Scientist: How does an antibody grip a hydrophobic pocket whose rim is lined with acidic side chains, histidines and exposed backbone? That is the problem at this site on the ATP-dependent Clp protease adapter protein ClpS, from Nitrospirota.

The target is: MTPLLLPDTRIESREDSQIEQIPLYKIIFLNDDVTTMDFVVKILILVFKREKMTAVRLMLDVHHNGSAVVDVMPLEQAEFRQQQTHSMARKAGYPLRCIIEPA

The starting antibody Fv is: VH: QVQLKQSDAELVKPGASVKISCKASGYTFTSYRMHWVKQKPEQGLDWIGYIYPGNGNTKYNEKFKDKVTLTADKSSSTASMHLNSLTSEDSAVYFCKRGGWGPTYWGQGTTLTVSS VL: DILMTQSHKFMSTSVGDRVSITCKASQDIGKMVAWYQQKPGRSPKVLIYSASTRYTGVPDRFTGSGSGTDFTLTISNVQSEDLTDYFCQQYDNEPRTFGVGTKLELK

Modelled complex:
């Protein structure tokens, strides 16, 4: 099993602390007019481990706004999930794409 | 069954304004963006913009921003495109197209002829 | 805006032949290109997306290839119903833009 989205977001901010914050990155799904709603929900559940109702809400956010942040994680994890998303989409014949930006 | 039914062909004079409509059926109108596309004879297709009927948000291709206004009427499930200050360059076939996640559906097209 | 160039507005072919229609993007768009077929008086119909993936129900005689800036739609064993217009479209950046089209005609 690929490692889950570990809650690196548990790194609490401290005032000038001796612990450096781990940089977090947004994963942003981009809408297209070929990929189906069901497939987007499938990706959000399988790759991003989202609960079904949350996956549906995120899918609809992208659908309505053209793009939406679907998760936040450290860069290495984000790159892994992006590669998984693109690989699974292309195997299914869909142009689904996501991008990564600093949080 | 998803259908997009567009208004009939229009013949208008230069300088006038026109409204082209697109009535949606077979799906929840407010749940999908509606895109508009222009096709001139012997030329390619130009994306005009979209409206999201759910909240009224629009986005326009900059090329058409001063020419086109997009509206949507939730009660009649009808998206409309207003074109102002018509010239012969506006003569084209205009399509509405359901946007958002696939599959995609198109209207049948509305021919606009601007003649003096 | 990303310019999509189809260098041939018209191409002549015969039923049973193989024909290739080309499209060049003004910048690298990866594989974010679609191909459309349009018959006279009809709305466009998507054939290929992601440069090479056929849309459901599209005959396998239609194939797409290319990445980056150069893309090709190939029609093998051309049928009489294939003698119509074909457009490429990029969807990498907004505004989404189309080629001017290539019309296949019977020789």
């Amino acid at each position: 099993m690929t490692p889950l989205l570990l809650p690196d977001t548990r790194i609490e901010s401290r005032e000038d602390s001796q612990i450096e914050q781990i940089p977090l990155y947004k994963i942003i799904f981009l809408n297209d007019d070929v990929t189906t709603m069901d497939f987007v929900v499938k990706i959000l559940i399988l790759v991003f481990k989202r609960e079904k109702m949350t996956a549906v809400r995120l899918m609809l956010d992208v659908h309505h706004n053209g793009s939406a942040v679907v998760d936040v994680m450290p860069l290495e994890q984000a790159e892994f999930r992006q590669q998984q998303t693109h690989s699974m989409a292309r195997k299914a014949g869909y142009p689904l794409r996501c991008i990564i930006e600093p949080a | 069954q998803v259908q997009l039914k567009q208004s009939d062909a229009e013949l208008v004079k230069p300088g006038a304004s026109v409204k082209i409509s697109c009535k949606a059926s077979g799906y929840t109108f407010t749940s999908y963006r509606m895109h508009w596309v222009k096709q001139k004879p012997e030329q390619g297709l130009d994306w005009i913009g979209y409206i999201y009927p759910g909240n009224g948000n629009t986005k326009y291709n900059e090329k058409f921003k001063d020419k086109v206004t997009l509206t949507a009427d939730k009660s009649s499930s009808t998206a409309s495109m207003h074109l102002n200050s018509l010239t012969s360059e506006d003569s084209a076939v205009y399509f509405c197209k359901r946007g958002g996640w696939g599959p995609t559906y198109w209207g049948q097209g509305t021919t606009l002829t601007v003649s003096s | 805006d990303i310019l999509m160039t189809q260098s041939h507005k018209f191409m002549s072919t015969s039923v049973g032949d193989r024909v290739s229609i080309t499209c060049k993007a003004s910048q690298d768009i990866g594989k974010m290109v679609a191909w459309y077929q349009q018959k006279p008086g009809r709305s466009p119909k998507v054939l290929i997306y992601s440069a090479s993936t056929r849309y459901t129900g599209v005959p396998d005689r239609f194939t797409g290839s290319g990445s980056g800036t150069d893309f090709t739609l190939t029609i093998s064993n051309v049928q009489s119903e294939d003698l119509t217009d074909y457009f490429c479209q990029q969807y990498d950046n907004e505004p989404r833009t189309f080629g001017v089209g290539t019309k296949l005609e019977l020789k």

Colleague: None of these binders has been made or assayed, so all structures and binding effects are predictions. H: and L: mark the antibody's heavy and light chains, and residues without a prefix belong to the target. Numbering runs sequentially along each chain.

Scientist: What happens with H:W101F/L:M32Q?

Colleague: H:W101, in CDR-H3, fills the pocket among M37, V40, M59, V62 and L96 and hydrogen-bonds to the M59 backbone, while L:M32 rests against R97. The variant is predicted to diminish binding greatly. Phenylalanine stays in the pocket without the M59 bond, and glutamine only grazes P95 and R97. Either loss could matter, so the starting design stands.

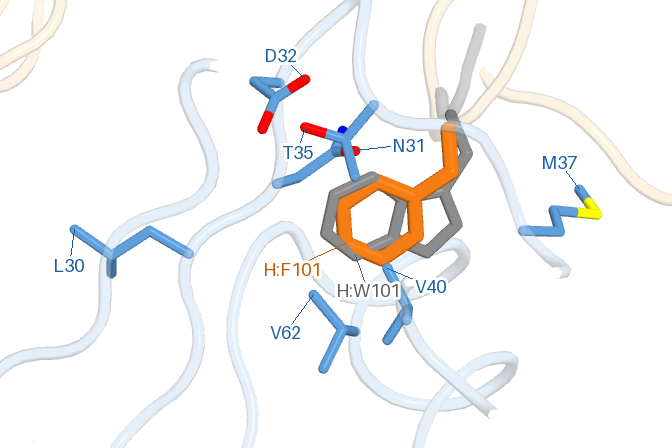
H:W101F is shown among target residues including M37, V40 and V62, with the old side chain gray, the new one orange and the target's residues blue. Only one of the repeated predictions is pictured each time, with dashes for its possible hydrogen bonds; only those that persist from model to model count as bonds in the text.

Scientist: And H:Y32D, in CDR-H1?

Colleague: The tyrosine lies against M37 and H63, and replacing it is predicted to diminish binding. Aspartate hydrogen-bonds to N31, but the antibody shifts and loses bonds to H63 and H64. A small charged group probably cannot replace the ring's packing.

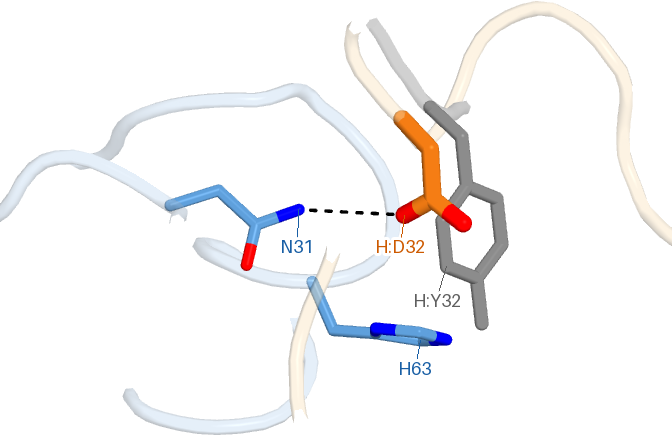
H:Y32D is shown near N31 and H63, with the old binder overlaid on the new pose.

Scientist: What about H:G54S, in CDR-H2?

Colleague: The glycine has no lasting contact with the target. This mutation is predicted to boost binding and is carried forward. Serine hydrogen-bonds to the H64 backbone, and the pose adjusts: H:R33 takes over the salt bridge to D33 from H:K97, and H:H35 also bonds to D33. The benefit may come from both the new bond and this rearrangement.

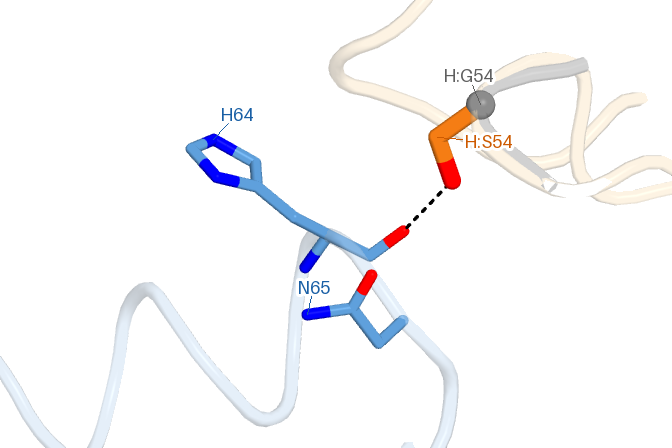
H:G54S is shown beside H64 and N65, with the old binder overlaid on the new pose.

Scientist: On that background, what does H:R33H/H:G99T/L:G30D do?

Colleague: H:R33 touches D32 and pairs with D33, while H:G99 and L:G30 just brush D33 and R90, respectively. Together the mutations are predicted to diminish binding sharply. No reliable pose emerges, so contacts cannot explain the result, though removing the arginine's charge is a plausible contributor.

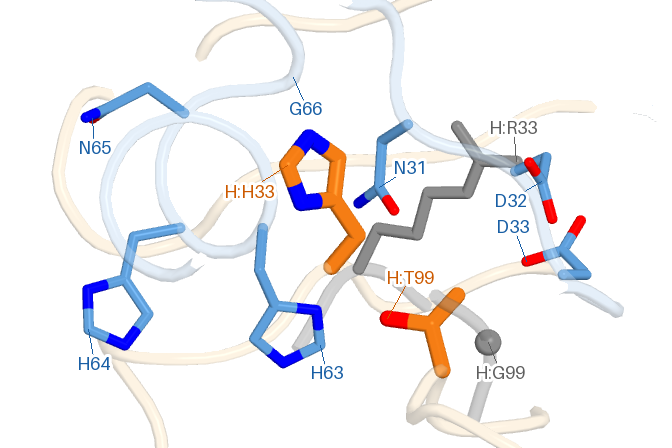
H:R33H and H:G99T are shown near D32, D33 and H63, overlaid on the earlier design's pose.

Scientist: How does H:W101F/L:Y91D fare?

Colleague: In the best design so far, H:W101 occupies the pocket and hydrogen-bonds to N31 and D32, and L:Y91 in CDR-L3 covers V34 and P95. This pair is predicted to diminish binding greatly. Phenylalanine remains in the pocket, but aspartate hardly reaches D32 and P95, and H:R33 loses its salt bridge. Trading a ring for a charge beside nonpolar residues probably hurts, although that mutation is not isolated.

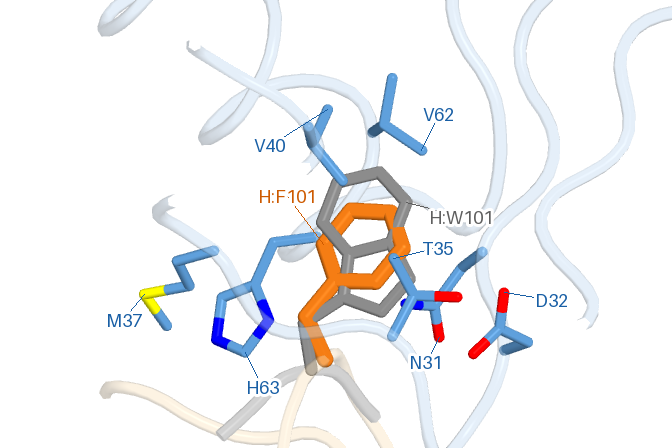
H:W101F is shown with N31, D32, M37, V40 and neighboring target residues.

Scientist: What comes of H:S31E/H:S54Y/H:G100L?

Colleague: H:S31 and H:G100 bond through their backbones to H63 and D33, respectively, and H:S54 bonds to the H64 backbone. The variant is predicted to diminish binding by a wide margin. Glutamate keeps the H63 bond, tyrosine leans on H64, and leucine meets V34 in a shifted pose, without the D33 bond. The added bulk may displace the loops.

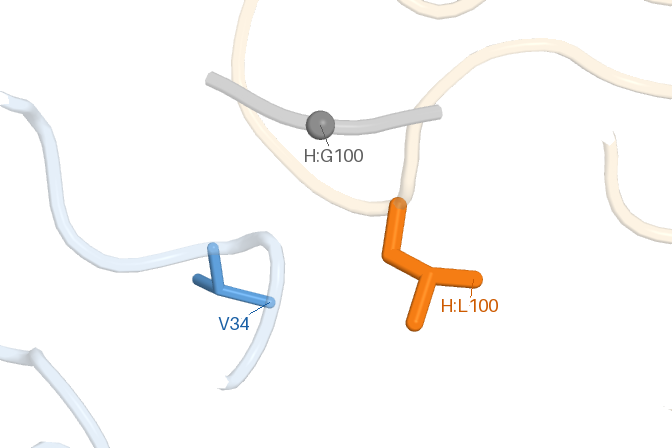
H:G100L is shown beside V34, with the old binder overlaid on the new pose.

Scientist: And H:G100D/L:S50A?

Colleague: H:G100 supplies that bond to D33, and L:S50 in CDR-L2 bonds to the G93 backbone. Changing both is predicted to diminish binding severely. Aspartate makes only glancing contacts, alanine touches G93 without bonding, and H:R33 and H:H35 lose their bonds to D33. Repulsion from D32 and D33 is a likely factor.

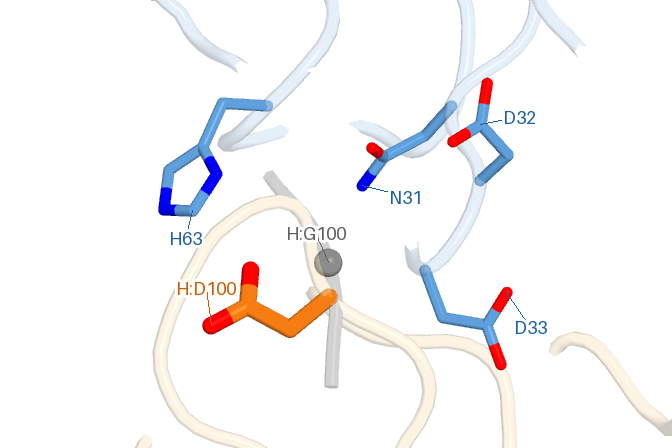
H:G100D is shown near N31, D32, D33 and H63.

Scientist: What does H:W101F do by itself?

Colleague: It replaces the indole that packs into the pocket and bonds to its rim. In this background, it is predicted to diminish binding greatly. Phenylalanine touches only V34, and H:Y52 loses its packing on H64. The smaller ring may anchor less securely here, though its position in the earlier variants shows that it can fit.

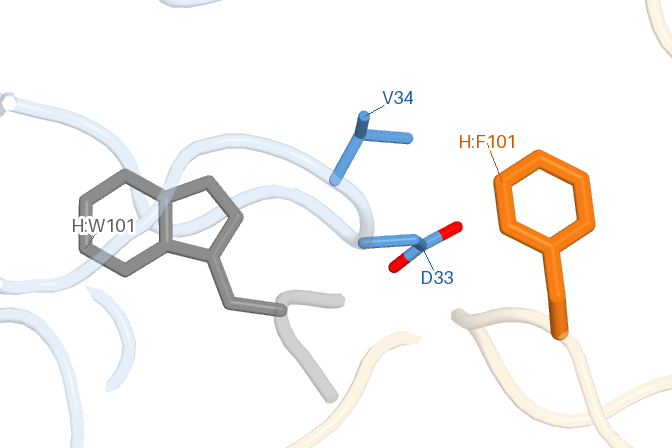
H:W101F is shown with D33 and V34, with the old binder overlaid on the new pose.

Scientist: What about H:Y32I/H:R33W/H:G100L?

Colleague: H:Y32 contacts M37 and H63, while H:R33 and H:G100 both hold D33. The combination is predicted to diminish binding steeply. The antibody cannot be placed with confidence, so it is only a guess that losing two partners of D33 is responsible.

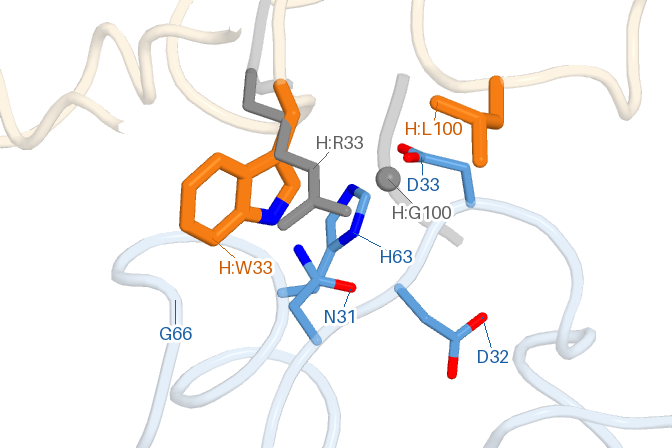
H:R33W and H:G100L are shown near N31, D32 and D33, overlaid on the earlier design's pose.

Scientist: How does L:S50G/L:T53R fare?

Colleague: L:S50 bonds to the G93 backbone, and L:T53, also in CDR-L2, has no persistent contact at this stage. The pair is predicted to boost binding and joins H:G54S in the best design so far. Glycine only skims G93, but arginine bonds to the backbones of K91 and A92 and lies against A92, while L:Y49 gains contact with Y94. Arginine's reach and hydrogen-bond donors probably suit these backbone carbonyls, and glycine may give it room; their contributions are not separated.

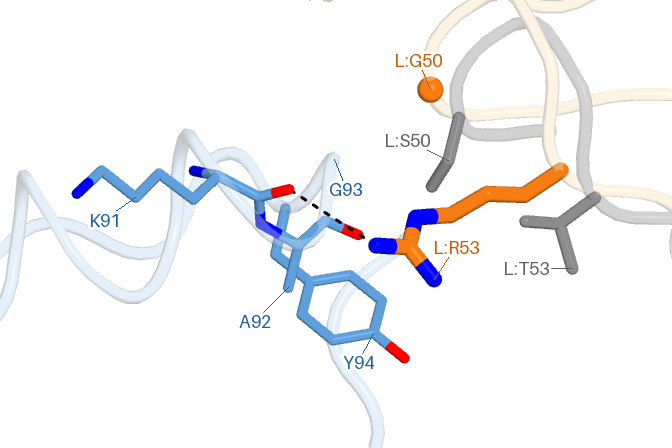
L:S50G and L:T53R are shown beside K91, A92, G93 and Y94.

Scientist: From there, what does H:Y52K/L:M32E do?

Colleague: H:Y52 in CDR-H2 bonds to N31 and lies along H64, N65 and G66. L:M32 in CDR-L1 now touches R90, G93, Y94 and P95. These mutations are predicted to diminish binding. Lysine bonds to N65 and the H64 backbone, and glutamate forms a salt bridge with R90, but the pose moves and H:R33 and H:H35 lose their bonds to D33. The new polar contacts apparently do not repay the lost packing and bonds.

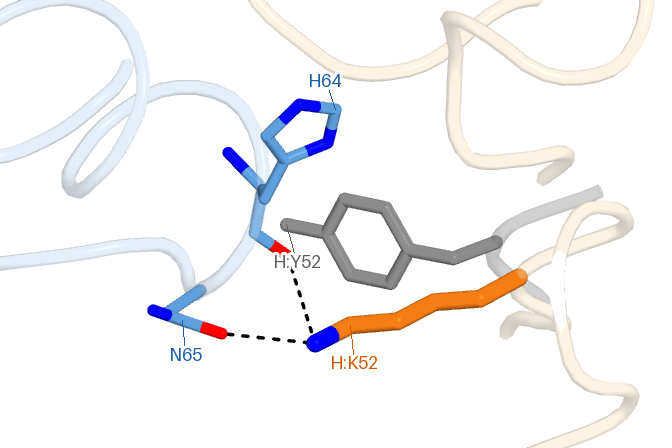
H:Y52K is shown beside H64 and N65, with the old binder overlaid on the new pose.

Scientist: And H:Y52R/H:G100P/L:G50L?

Colleague: H:Y52 covers H64 through G66, H:G100 bonds to D33, and L:G50 lightly touches G93. This variant is predicted to diminish binding greatly. There is no dependable pose to interpret. Proline lacks a backbone NH to donate and restricts loop shape, which is one possible cause.

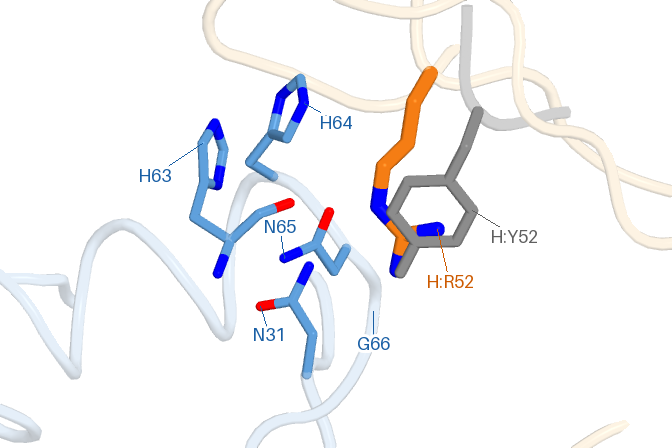
H:Y52R is shown with N31 and the target stretch from H63 to G66.

Scientist: What happens with H:G99D/L:Y49F/L:R53H?

Colleague: H:G99 brushes D33 and H63, the framework residue L:Y49 touches Y94, and L:R53 bonds to the K91 and A92 backbones. Replacing them is predicted to diminish binding sharply. Aspartate presses against the like-charged D33, and histidine loses the arginine's bonds, while phenylalanine contacts V34 and Y94. Repulsion and shorter reach probably both contribute.

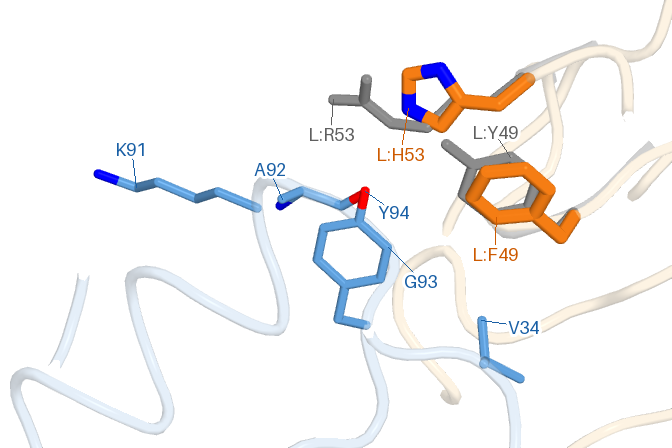
L:Y49F and L:R53H are shown near V34, K91, A92 and Y94.

Scientist: What about H:Y32F?

Colleague: The tyrosine sits against M37 and H63. Removing its hydroxyl is predicted to leave binding essentially unchanged, and the mutation is not kept. Phenylalanine makes the same contacts, suggesting that the ring does the work.

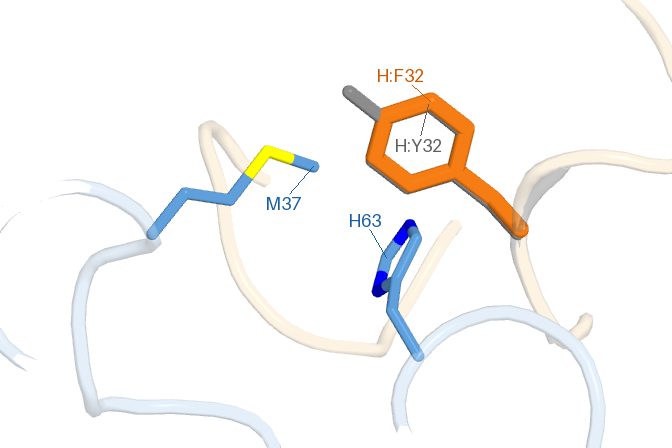
H:Y32F is shown beside M37 and H63.

Scientist: How does H:S31M/H:N55Q/H:W101F fare?

Colleague: H:S31 bonds through its backbone to H63, H:N55 grazes N65, and H:W101 fills the pocket. The variant is predicted to boost binding, and all three mutations are carried forward. Methionine keeps the H63 bond and adds packing on H64, while glutamine still only grazes N65. Phenylalanine sits in the pocket, reaching M37 and retaining backbone bonds to N31, D32 and H63. H:G102 gains a backbone bond to T35, although H:S54 loses its bond to the H64 backbone. Since H:W101F alone is unfavorable in an earlier background, its effect seems to depend on the surrounding residues, and no single mutation can take the credit.

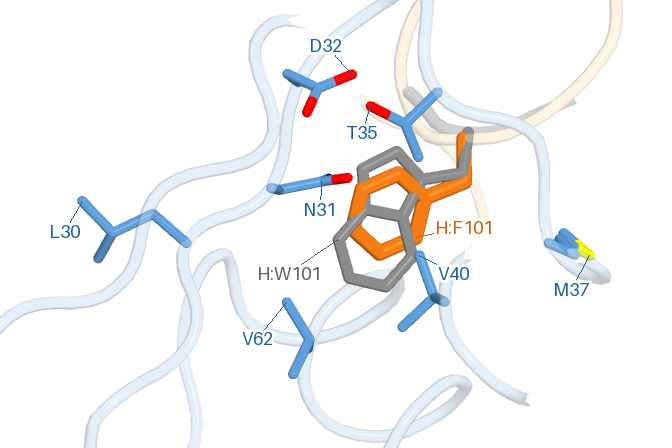
H:W101F is shown among N31, D32, T35, M37, V40 and V62.

Scientist: What does H:Y32F/H:Y52K/H:F101W do to that design?

Colleague: H:Y32 touches M37 and H63, H:Y52 bonds to N31 and covers H64 through G66, and H:F101 holds the pocket. The set is predicted to diminish binding greatly. Lysine has no stable contact, neither new ring touches M37, and H:R33 loses its salt bridge. Because H:Y32F is neutral alone and tryptophan serves in earlier designs, losing H:Y52 is the likeliest cause, though it is not isolated.

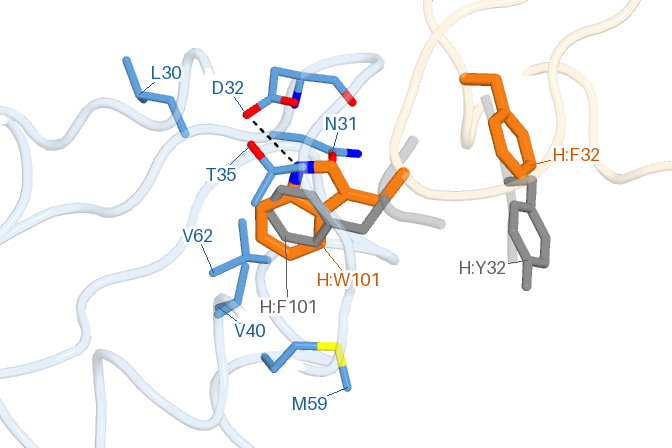
H:F101W and H:Y32F are shown with target residues including N31, D32, V40 and M59.

Scientist: And H:F101L?

Colleague: The phenylalanine contacts M37, V40, M59, V62 and L96 while its backbone bonds to the rim. Leucine is predicted to diminish binding severely. It touches only V34 in a shifted pose, and H:Y52 loses its packing on H64 and N65. Hydrophobicity alone seems insufficient, and the pocket probably needs a broad, flat ring.

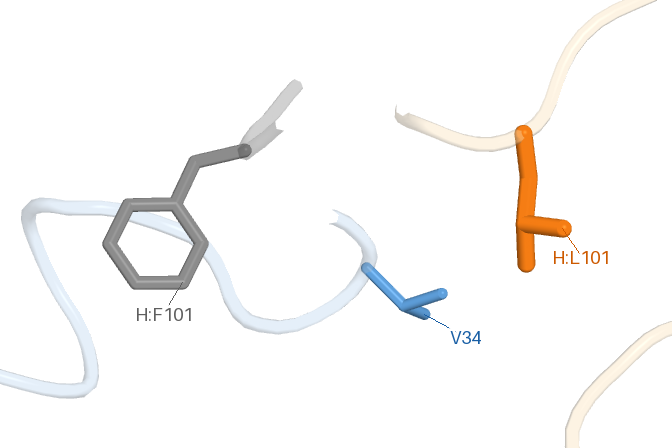
H:F101L is shown beside V34, with the old binder overlaid on the new pose.

Scientist: Which design is best overall?

Colleague: The one carrying H:S31M/H:G54S/H:N55Q/H:W101F/L:S50G/L:T53R. Together these mutations are predicted to boost binding greatly over the start, and the interface is modelled with confidence.

Its sequence is: VH: QVQLKQSDAELVKPGASVKISCKASGYTFTMYRMHWVKQKPEQGLDWIGYIYPSQGNTKYNEKFKDKVTLTADKSSSTASMHLNSLTSEDSAVYFCKRGGFGPTYWGQGTTLTVSS VL: DILMTQSHKFMSTSVGDRVSITCKASQDIGKMVAWYQQKPGRSPKVLIYGASRRYTGVPDRFTGSGSGTDFTLTISNVQSEDLTDYFCQQYDNEPRTFGVGTKLELK

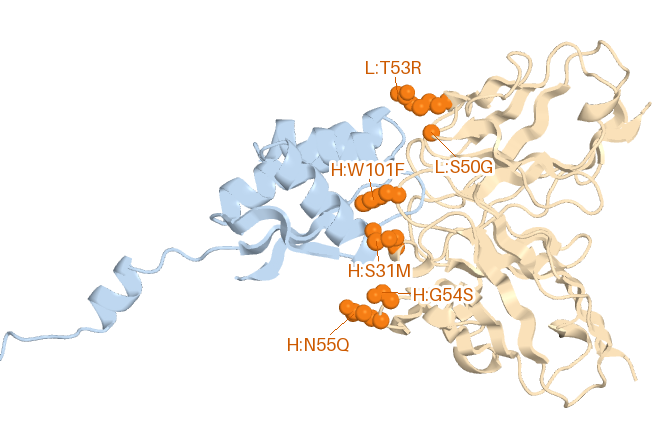
The whole complex is shown with the target pale blue, the binder pale orange and the side chains that differ from the start as orange spheres.

Scientist: So what does this target want from a binder?

Colleague: The predictions favor an aromatic anchor at H:101, with its backbone bonded to the pocket's rim; whether phenylalanine or tryptophan serves better depends on context. Around D33, they favor the positive charge of H:R33, a hydrogen bond from H:H35 and glycine at H:100. The surface around H63 and H64 suits a ring at H:32, tyrosine at H:52 and a small polar serine at H:54, with H:M31 adding packing. On the light chain, they favor L:M32 and L:Y91 against P95, and the long L:R53, paired with L:G50, reaching the K91 and A92 backbones.

They disfavor leucine at the anchor and aspartate at H:32. With less certainty, because those mutations come in groups, they also argue against acidic or bulky residues at H:99 and H:100, removing H:R33, and exchanging the packing of H:Y52 or L:Y91 for a charge.